The target was a bacterial superoxide dismutase with this sequence: MKKPAFLSILWVIAATGTLWAAMPRADAHCQIPCGIYDDPVRFTQLEEHIATIEKSMKQIIDLADEAEHANQLVRWVMNKEDHAGQFADIVTAYFLQQRIKPAAKDDDMYNDYIEHVTLCHKMLVTVMKAKQTTDLAHCETLRALVAEFRETYFHEH

The starting binder was a nanobody with this sequence: QVKLEESGGGLVQAGGSLRLSCAASGRTSSISITGWFRQTPGKERELVAAIRSSGGGIHYADSVKGRFTISRDNAKSTVYLQMNSLKPEDTAVYYCAAFNVKAGTKYWGPGTQVTVSS

Modelled complex:
Amino acid sequence: MKKPAFLSILWVIAATGTLWAAMPRADAHCQIPCGIYDDPVRFTQLEEHIATIEKSMKQIIDLADEAEHANQLVRWVMNKEDHAGQFADIVTAYFLQQRIKPAAKDDDMYNDYIEHVTLCHKMLVTVMKAKQTTDLAHCETLRALVAEFRETYFHEH
Amino acid sequence: QVKLEESGGGLVQAGGSLRLSCAASGRTSSISITGWFRQTPGKERELVAAIRSSGGGIHYADSVKGRFTISRDNAKSTVYLQMNSLKPEDTAVYYCAAFNVKAGTKYWGPGTQVTVSS
Repeated sequence: MKKPAFLSILWVIAATGTLWAAMPRADAHCQIPCGIYDDPVRFTQLEEHIATIEKSMKQIIDLADEAEHANQLVRWVMNKEDHAGQFADIVTAYFLQQRIKPAAKDDDMYNDYIEHVTLCHKMLVTVMKAKQTTDLAHCETLRALVAEFRETYFHEH
Repeated sequence: QVKLEESGGGLVQAGGSLRLSCAASGRTSSISITGWFRQTPGKERELVAAIRSSGGGIHYADSVKGRFTISRDNAKSTVYLQMNSLKPEDTAVYYCAAFNVKAGTKYWGPGTQVTVSS
């Protein structure tokens, strides 16, 4: 007369355990629904990449002449190049390939299209220069370009 | 600008030794640090050892301290990694990298396979 109650308890424990194992993987992999908030998140990511590139440049400049920092310098150089690459990947794979739609010369959207493509090209050239130097001025230029691109992307039509 | 060429990889039994060489050509005066990295499939490259082109700066990963020795011959623009007491877990592709810290840039070699069998 007690066997059905024990089987019910065991089933509940097994189901709870299965849900627990699955939840951390889902949280770690995809926390934000794709397509709903991608545009604002991408601009935040661009700004964070610029900040990380700038921090890496400052650390390289500070440590370059000191004898005992080979590991730290290697890590900062690799970090700068990695974040410059991630910046460029967002501009190309997300914006240029997916979000900026081509427009013909007689389309009302033609001027916006050209402006967006031009700003994206300027950002790619500037981030390449940031990848190749420790000149902090490139980070200032990138911030200005991202700000101008955000304004035209969300407000102009 | 800088070209790197690794040599000295191959198959060796556990407990054996190999010596890797990284010959640099091109604008070698711009190189501030040379490093050896290794990568196993599905993992990121890890820094194994690094040496400054001038001064005395040397770094080793904890996993190789006491077994590996990095050195340089500036006349040949070559950096060496002497690998002693090799273990199966040292099996990886080994990459040489040259760093220009003033420009904040780096160059990779094509890599050389090291396989340590038991």

The site comprised a helical face of the target from Ala70 to Glu81, the preceding loop and helix end, and a patch from Lys131 to Thr134. The binder's Ile33, Phe37, Phe99, Val101 and Trp108 covered the nonpolar part of the face, formed by target Ala70, Leu73, Val74, Val77 and Met78. CDR2 met the loop, while CDR3 reached the patch. Numbering is sequential along each chain and follows no antibody scheme. All structures and binding effects described here were computed, not measured.

## Candidate 1: positions 59 and 101

The expectation from modelling was that His59 to Tyr with Val101 to Ser greatly weakened binding relative to the starting design. His59, in CDR2, had rested against target Asn71, and Val101, in CDR3, against target Leu73. No reliable pose emerged, and the effects of the larger ring and the small polar serine could not be separated.

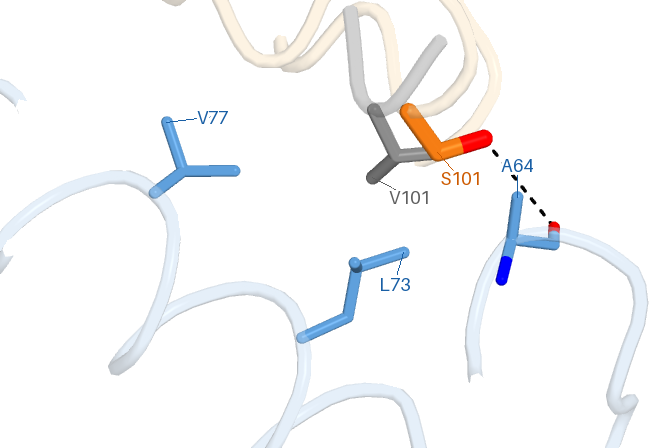
Val101 to Ser beside target Ala64, Leu73 and Val77, with the old side chain gray, the new one orange and target residues blue. Here and below, any dashes link polar atoms that lie close in one sampled model; the text follows the consensus of the predictions, so the two can differ.

## Candidate 2: positions 50, 103 and 104

With Ala50 to Pro, Ala103 to Gly and Gly104 to Thr, predicted binding suffered. Ala50 had only grazed target Ala70, while the backbones of Ala103 and Gly104 had hydrogen-bonded to target Thr133 and Lys80, respectively. All three substitutions changed backbone flexibility, a plausible cause that the uncertain pose could not confirm.

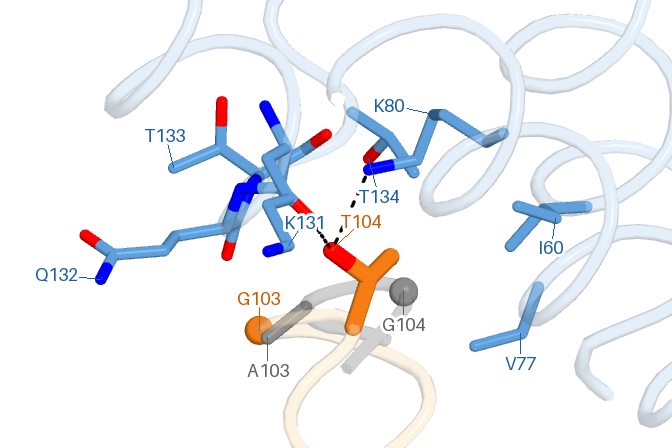
Gly104 to Thr and Ala103 to Gly near target Lys80, Gln132 and Thr133.

## Candidate 3: position 52

The binder was altered by Arg52 to Gln, and its modelled grip loosened sharply. This CDR2 arginine had hydrogen-bonded to the target backbone at Ala64 and Glu66 and lain against Ala67. Glutamine, shorter and uncharged, probably could not engage those carbonyls as well.

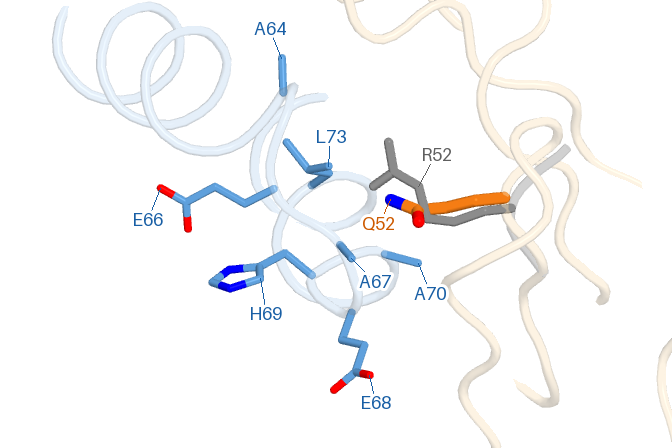
Arg52 to Gln beside target Ala64, Glu66 and Ala67.

## Candidate 4: position 59

In short, His59 to Leu meant much worse predicted binding. The ring that had met target Asn71 gave way to a branched hydrocarbon. Leucine may have been a poor partner for that polar amide, though its contacts could not be established.

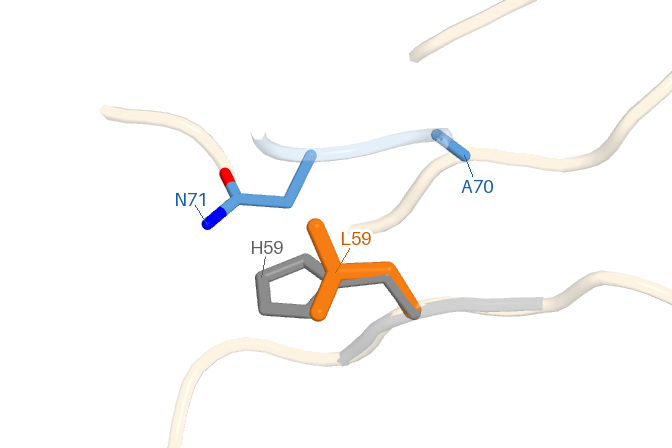
His59 to Leu, laid onto the current lead's pose, near target Ala70 and Asn71.

## Candidate 5: positions 52, 59 and 101

Arg52 to Tyr, His59 to Tyr and Val101 to Ser greatly weakened computed binding. Tyrosine was unlikely to reproduce arginine's bonds to the target backbone, but the other two substitutions had already fared badly without it, so its share was unclear.

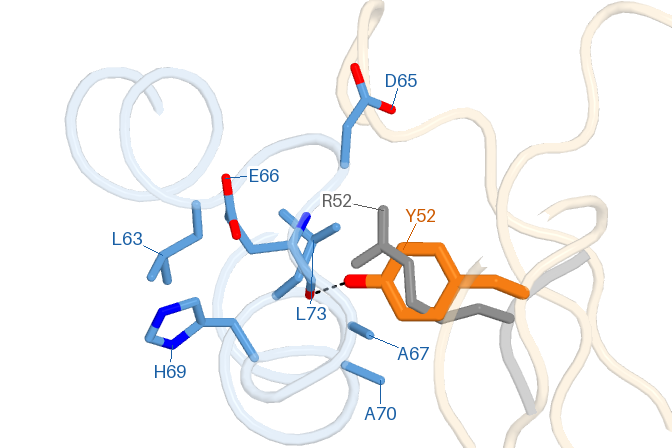
Arg52 to Tyr beside target Leu63, Glu66 and Ala67.

## Candidate 6: positions 57, 59 and 103

The prediction was that Gly57 to Gln, His59 to Leu and Ala103 to Leu weakened binding severely. Bulk was added where Gly57 had skimmed target Ala67 and Glu68 and where Ala103 had met target Thr133. Leu59, already unfavorable alone, could have accounted for the loss.

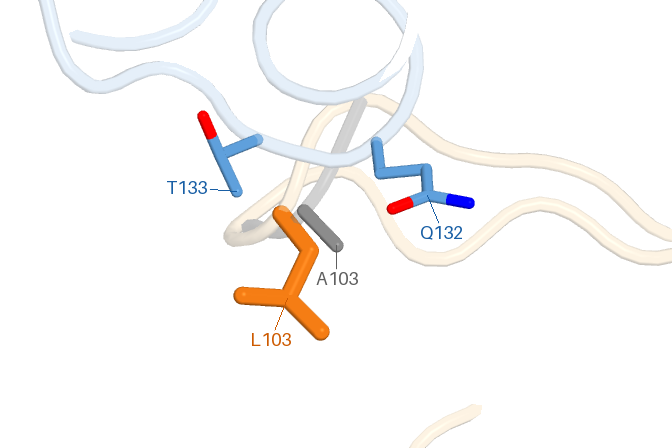
Ala103 to Leu beside target Gln132 and Thr133.

## Candidate 7: positions 59, 104 and 105

As for His59 to Leu, Gly104 to Val and Thr105 to Trp, modelled binding suffered heavily. Larger side chains may have crowded the CDR3 segment that had run along target Lys80 and Gln132, although Leu59 again obscured the cause.

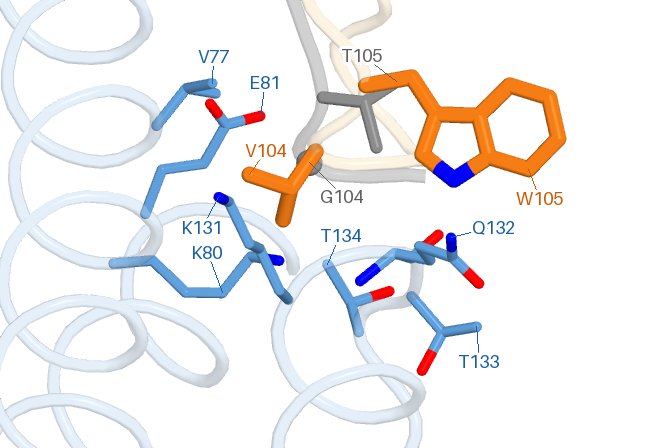
Gly104 to Val and Thr105 to Trp, laid onto the current lead's pose, near target Lys80, Glu81 and Gln132.

## Candidate 8: position 33

Changing Ile33 to Leu greatly loosened the binder's predicted hold. Ile33, in CDR1, had nestled against target Ala70, Leu73 and Val74. Leucine kept the size and hydrophobicity but moved the branch point, and no dependable pose resulted, suggesting that this surface was sensitive to shape.

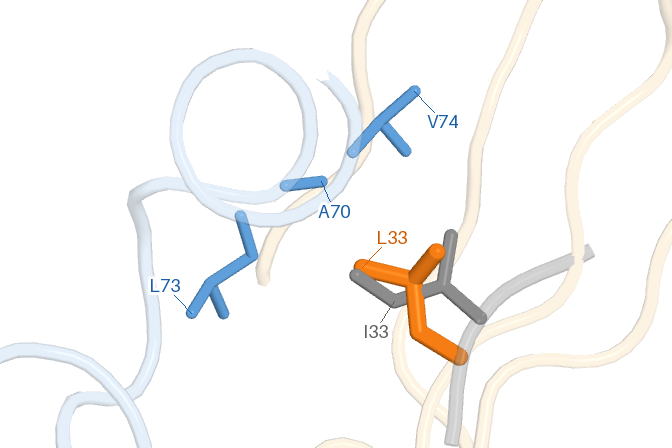
Ile33 to Leu beside target Ala70, Leu73 and Val74.

## Candidate 9: positions 52, 103 and 105

The verdict on Arg52 to His, Ala103 to Ser and Thr105 to Ser was far poorer expected binding. Histidine lacked arginine's reach toward the target backbone, and Ser105 lacked threonine's methyl group beside target Gln132. No substitution was isolated, though the result echoed the earlier losses of Arg52.

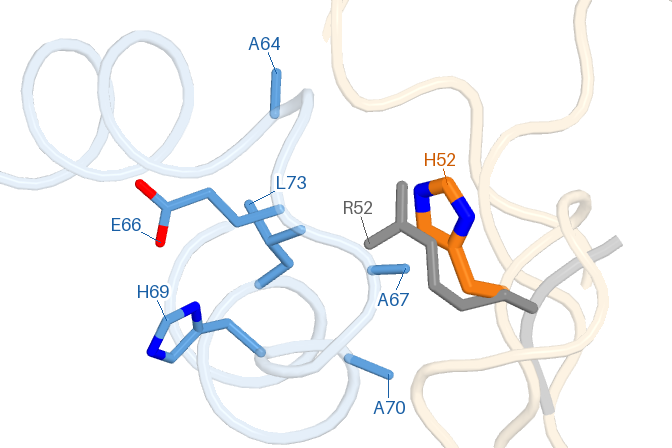
Arg52 to His near target Ala64, Glu66 and Ala67.

## Candidate 10: position 105

Thr105 to Lys markedly weakened predicted binding. The compact threonine had sat against target Gln132. A long cationic chain may have fitted poorly there, near target Lys131, but the pose was too uncertain to tell.

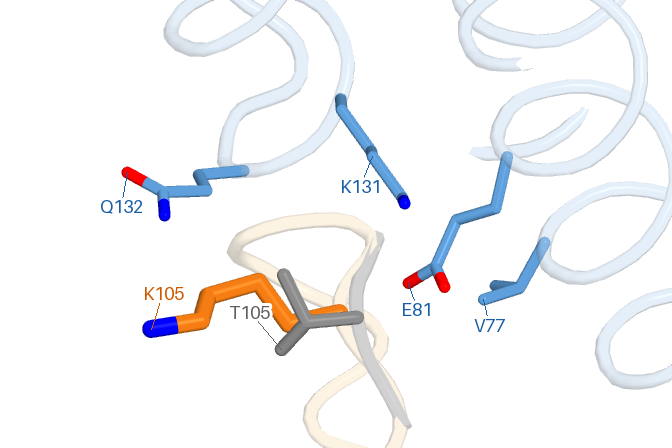
Thr105 to Lys among target Val77, Glu81, Lys131 and Gln132.

## Candidate 11: positions 33, 50 and 59

Ile33 to Trp, Ala50 to Trp and His59 to Leu were expected to weaken binding greatly. Ile33 and Ala50 had both bordered target Ala70, where two indole rings probably lacked room, and Leu59 brought its own penalty. The starting design remained the current lead.

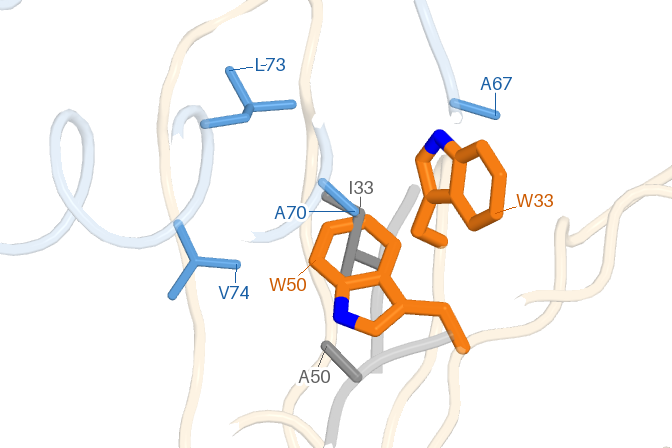
Ile33 to Trp and Ala50 to Trp near target Ala70, Leu73 and Val74.

## Candidate 12: positions 59, 101 and 106

With His59 to Tyr, Val101 to Ser and Lys106 to Ser, predicted binding improved greatly. Tyr59 kept the contact with target Asn71, and Ser101 touched target Ala64 as well as Leu73. Lys106 had leaned on target Met78 and formed a salt bridge with Glu81. Ser106 exchanged these for a side-chain hydrogen bond to Glu81, keeping its backbone bond to that residue. Binder Arg52 also gained a bond to the backbone of target Leu63.

Only Ser106 distinguished this design from candidate 1, so it was decisive in this background, though never tested alone. The contacts did not fully explain why; perhaps a short donor held the carboxylate at less cost than a flexible lysine. This design became the current lead.

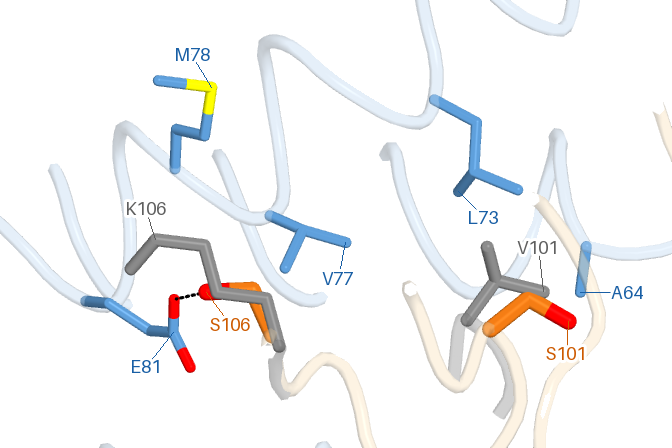
Val101 to Ser and Lys106 to Ser with target Ala64, Leu73, Met78 and Glu81.

## Candidate 13: positions 59, 103 and 104

The current lead was altered by Tyr59 to Glu, Ala103 to Val and Gly104 to Asp, and its computed grip became far looser. The ring against target Asn71 was lost, and a side chain at 104 may have disturbed the backbone approach to target Lys80. Without a trustworthy pose, the cause stayed open.

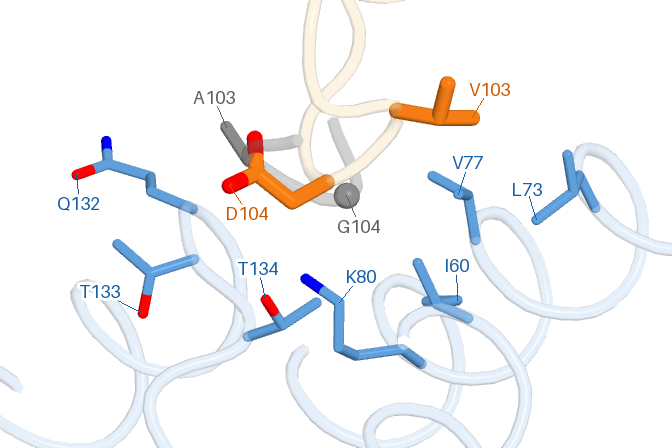
Gly104 to Asp and Ala103 to Val near target Val77, Lys80 and Thr133.

## Candidate 14: position 103

In brief, Ala103 to Phe gave better predicted binding. Alanine's backbone had bonded to that of target Thr133. Phenylalanine instead lay against Thr133 and made a backbone hydrogen bond to target Lys80. The new arrangement apparently outweighed the lost bond, and the candidate became the current lead.

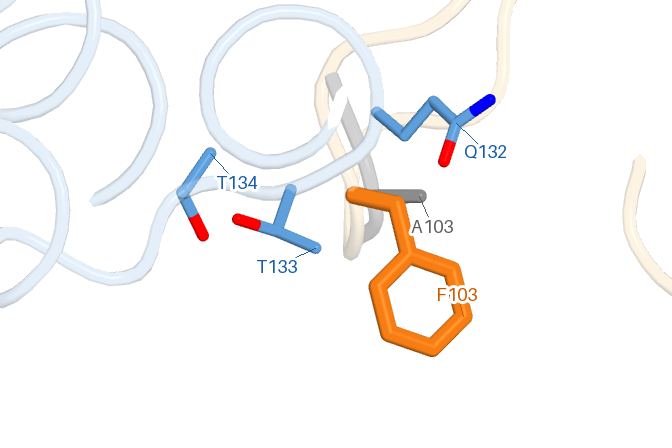
Ala103 to Phe beside target Gln132, Thr133 and Thr134.

## Candidate 15: positions 57 and 103

Gly57 to Glu with Phe103 to Ser strengthened modelled binding. Where glycine had made scant contact, Glu57 settled against target Glu68 and Ala70 and hydrogen-bonded to the backbone of His69 and Ala70. A target helix began there, and exposed backbone amides at such sites generally suit a carboxylate. Ser103 gave up phenylalanine's contacts and merely brushed the target. Glu57 thus seemed the likelier source of the gain, but neither substitution was isolated. Both were kept.

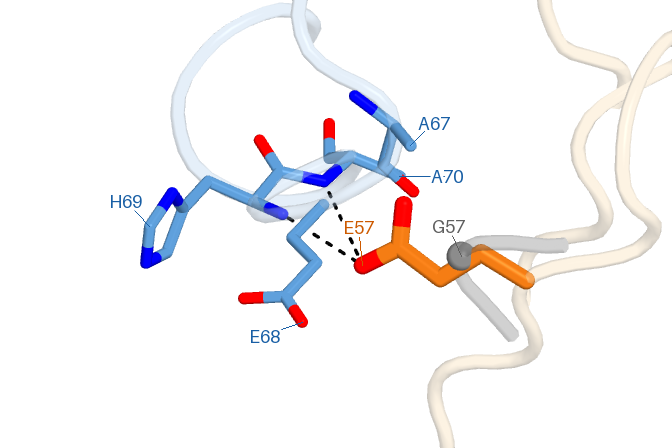
Gly57 to Glu beside target Ala67, Glu68, His69 and Ala70.

## What the predictions favored

Candidate 15 was the best overall, predicted to bind far better than the start and with a confidently modelled interface. It carried Glu57, Tyr59, Ser101, Ser103 and Ser106.

Its sequence was: QVKLEESGGGLVQAGGSLRLSCAASGRTSSISITGWFRQTPGKERELVAAIRSSGGEIYYADSVKGRFTISRDNAKSTVYLQMNSLKPEDTAVYYCAAFNSKSGTSYWGPGTQVTVSS

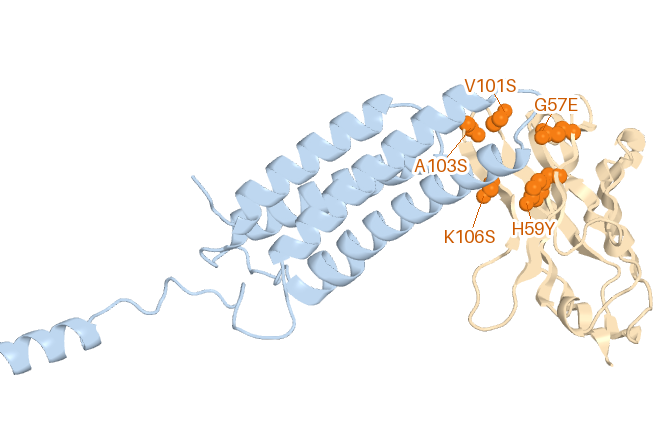
The final complex, with the target pale blue, the binder pale orange and side chains that differ from the start as orange spheres.

The predictions favored a nonpolar center, with binder Ile33, Phe37, Phe99 and Trp108 covering the target helix from Ala70 to Met78, and Leu47 and a polar aromatic ring at 59 meeting target Asn71. At one edge, they favored side chains able to bond to the target backbone between Ala64 and Ala70: long, cationic Arg52, acidic Glu57 and small Ser101. At the other, the backbones of binder Lys102 and Gly104 held target Thr134 and Lys80, compact Thr105 met target Gln132, and a short hydroxyl side chain at 106 engaged target Glu81. Binder position 103 was more permissive, with alanine, phenylalanine and serine each appearing in a lead.

The predictions disfavored Leu33, Gln52, Leu59 and Lys105 individually, as well as every combination that replaced Arg52 or Gly104. Tyr59 and Ser101 were favored only in the company of Ser106.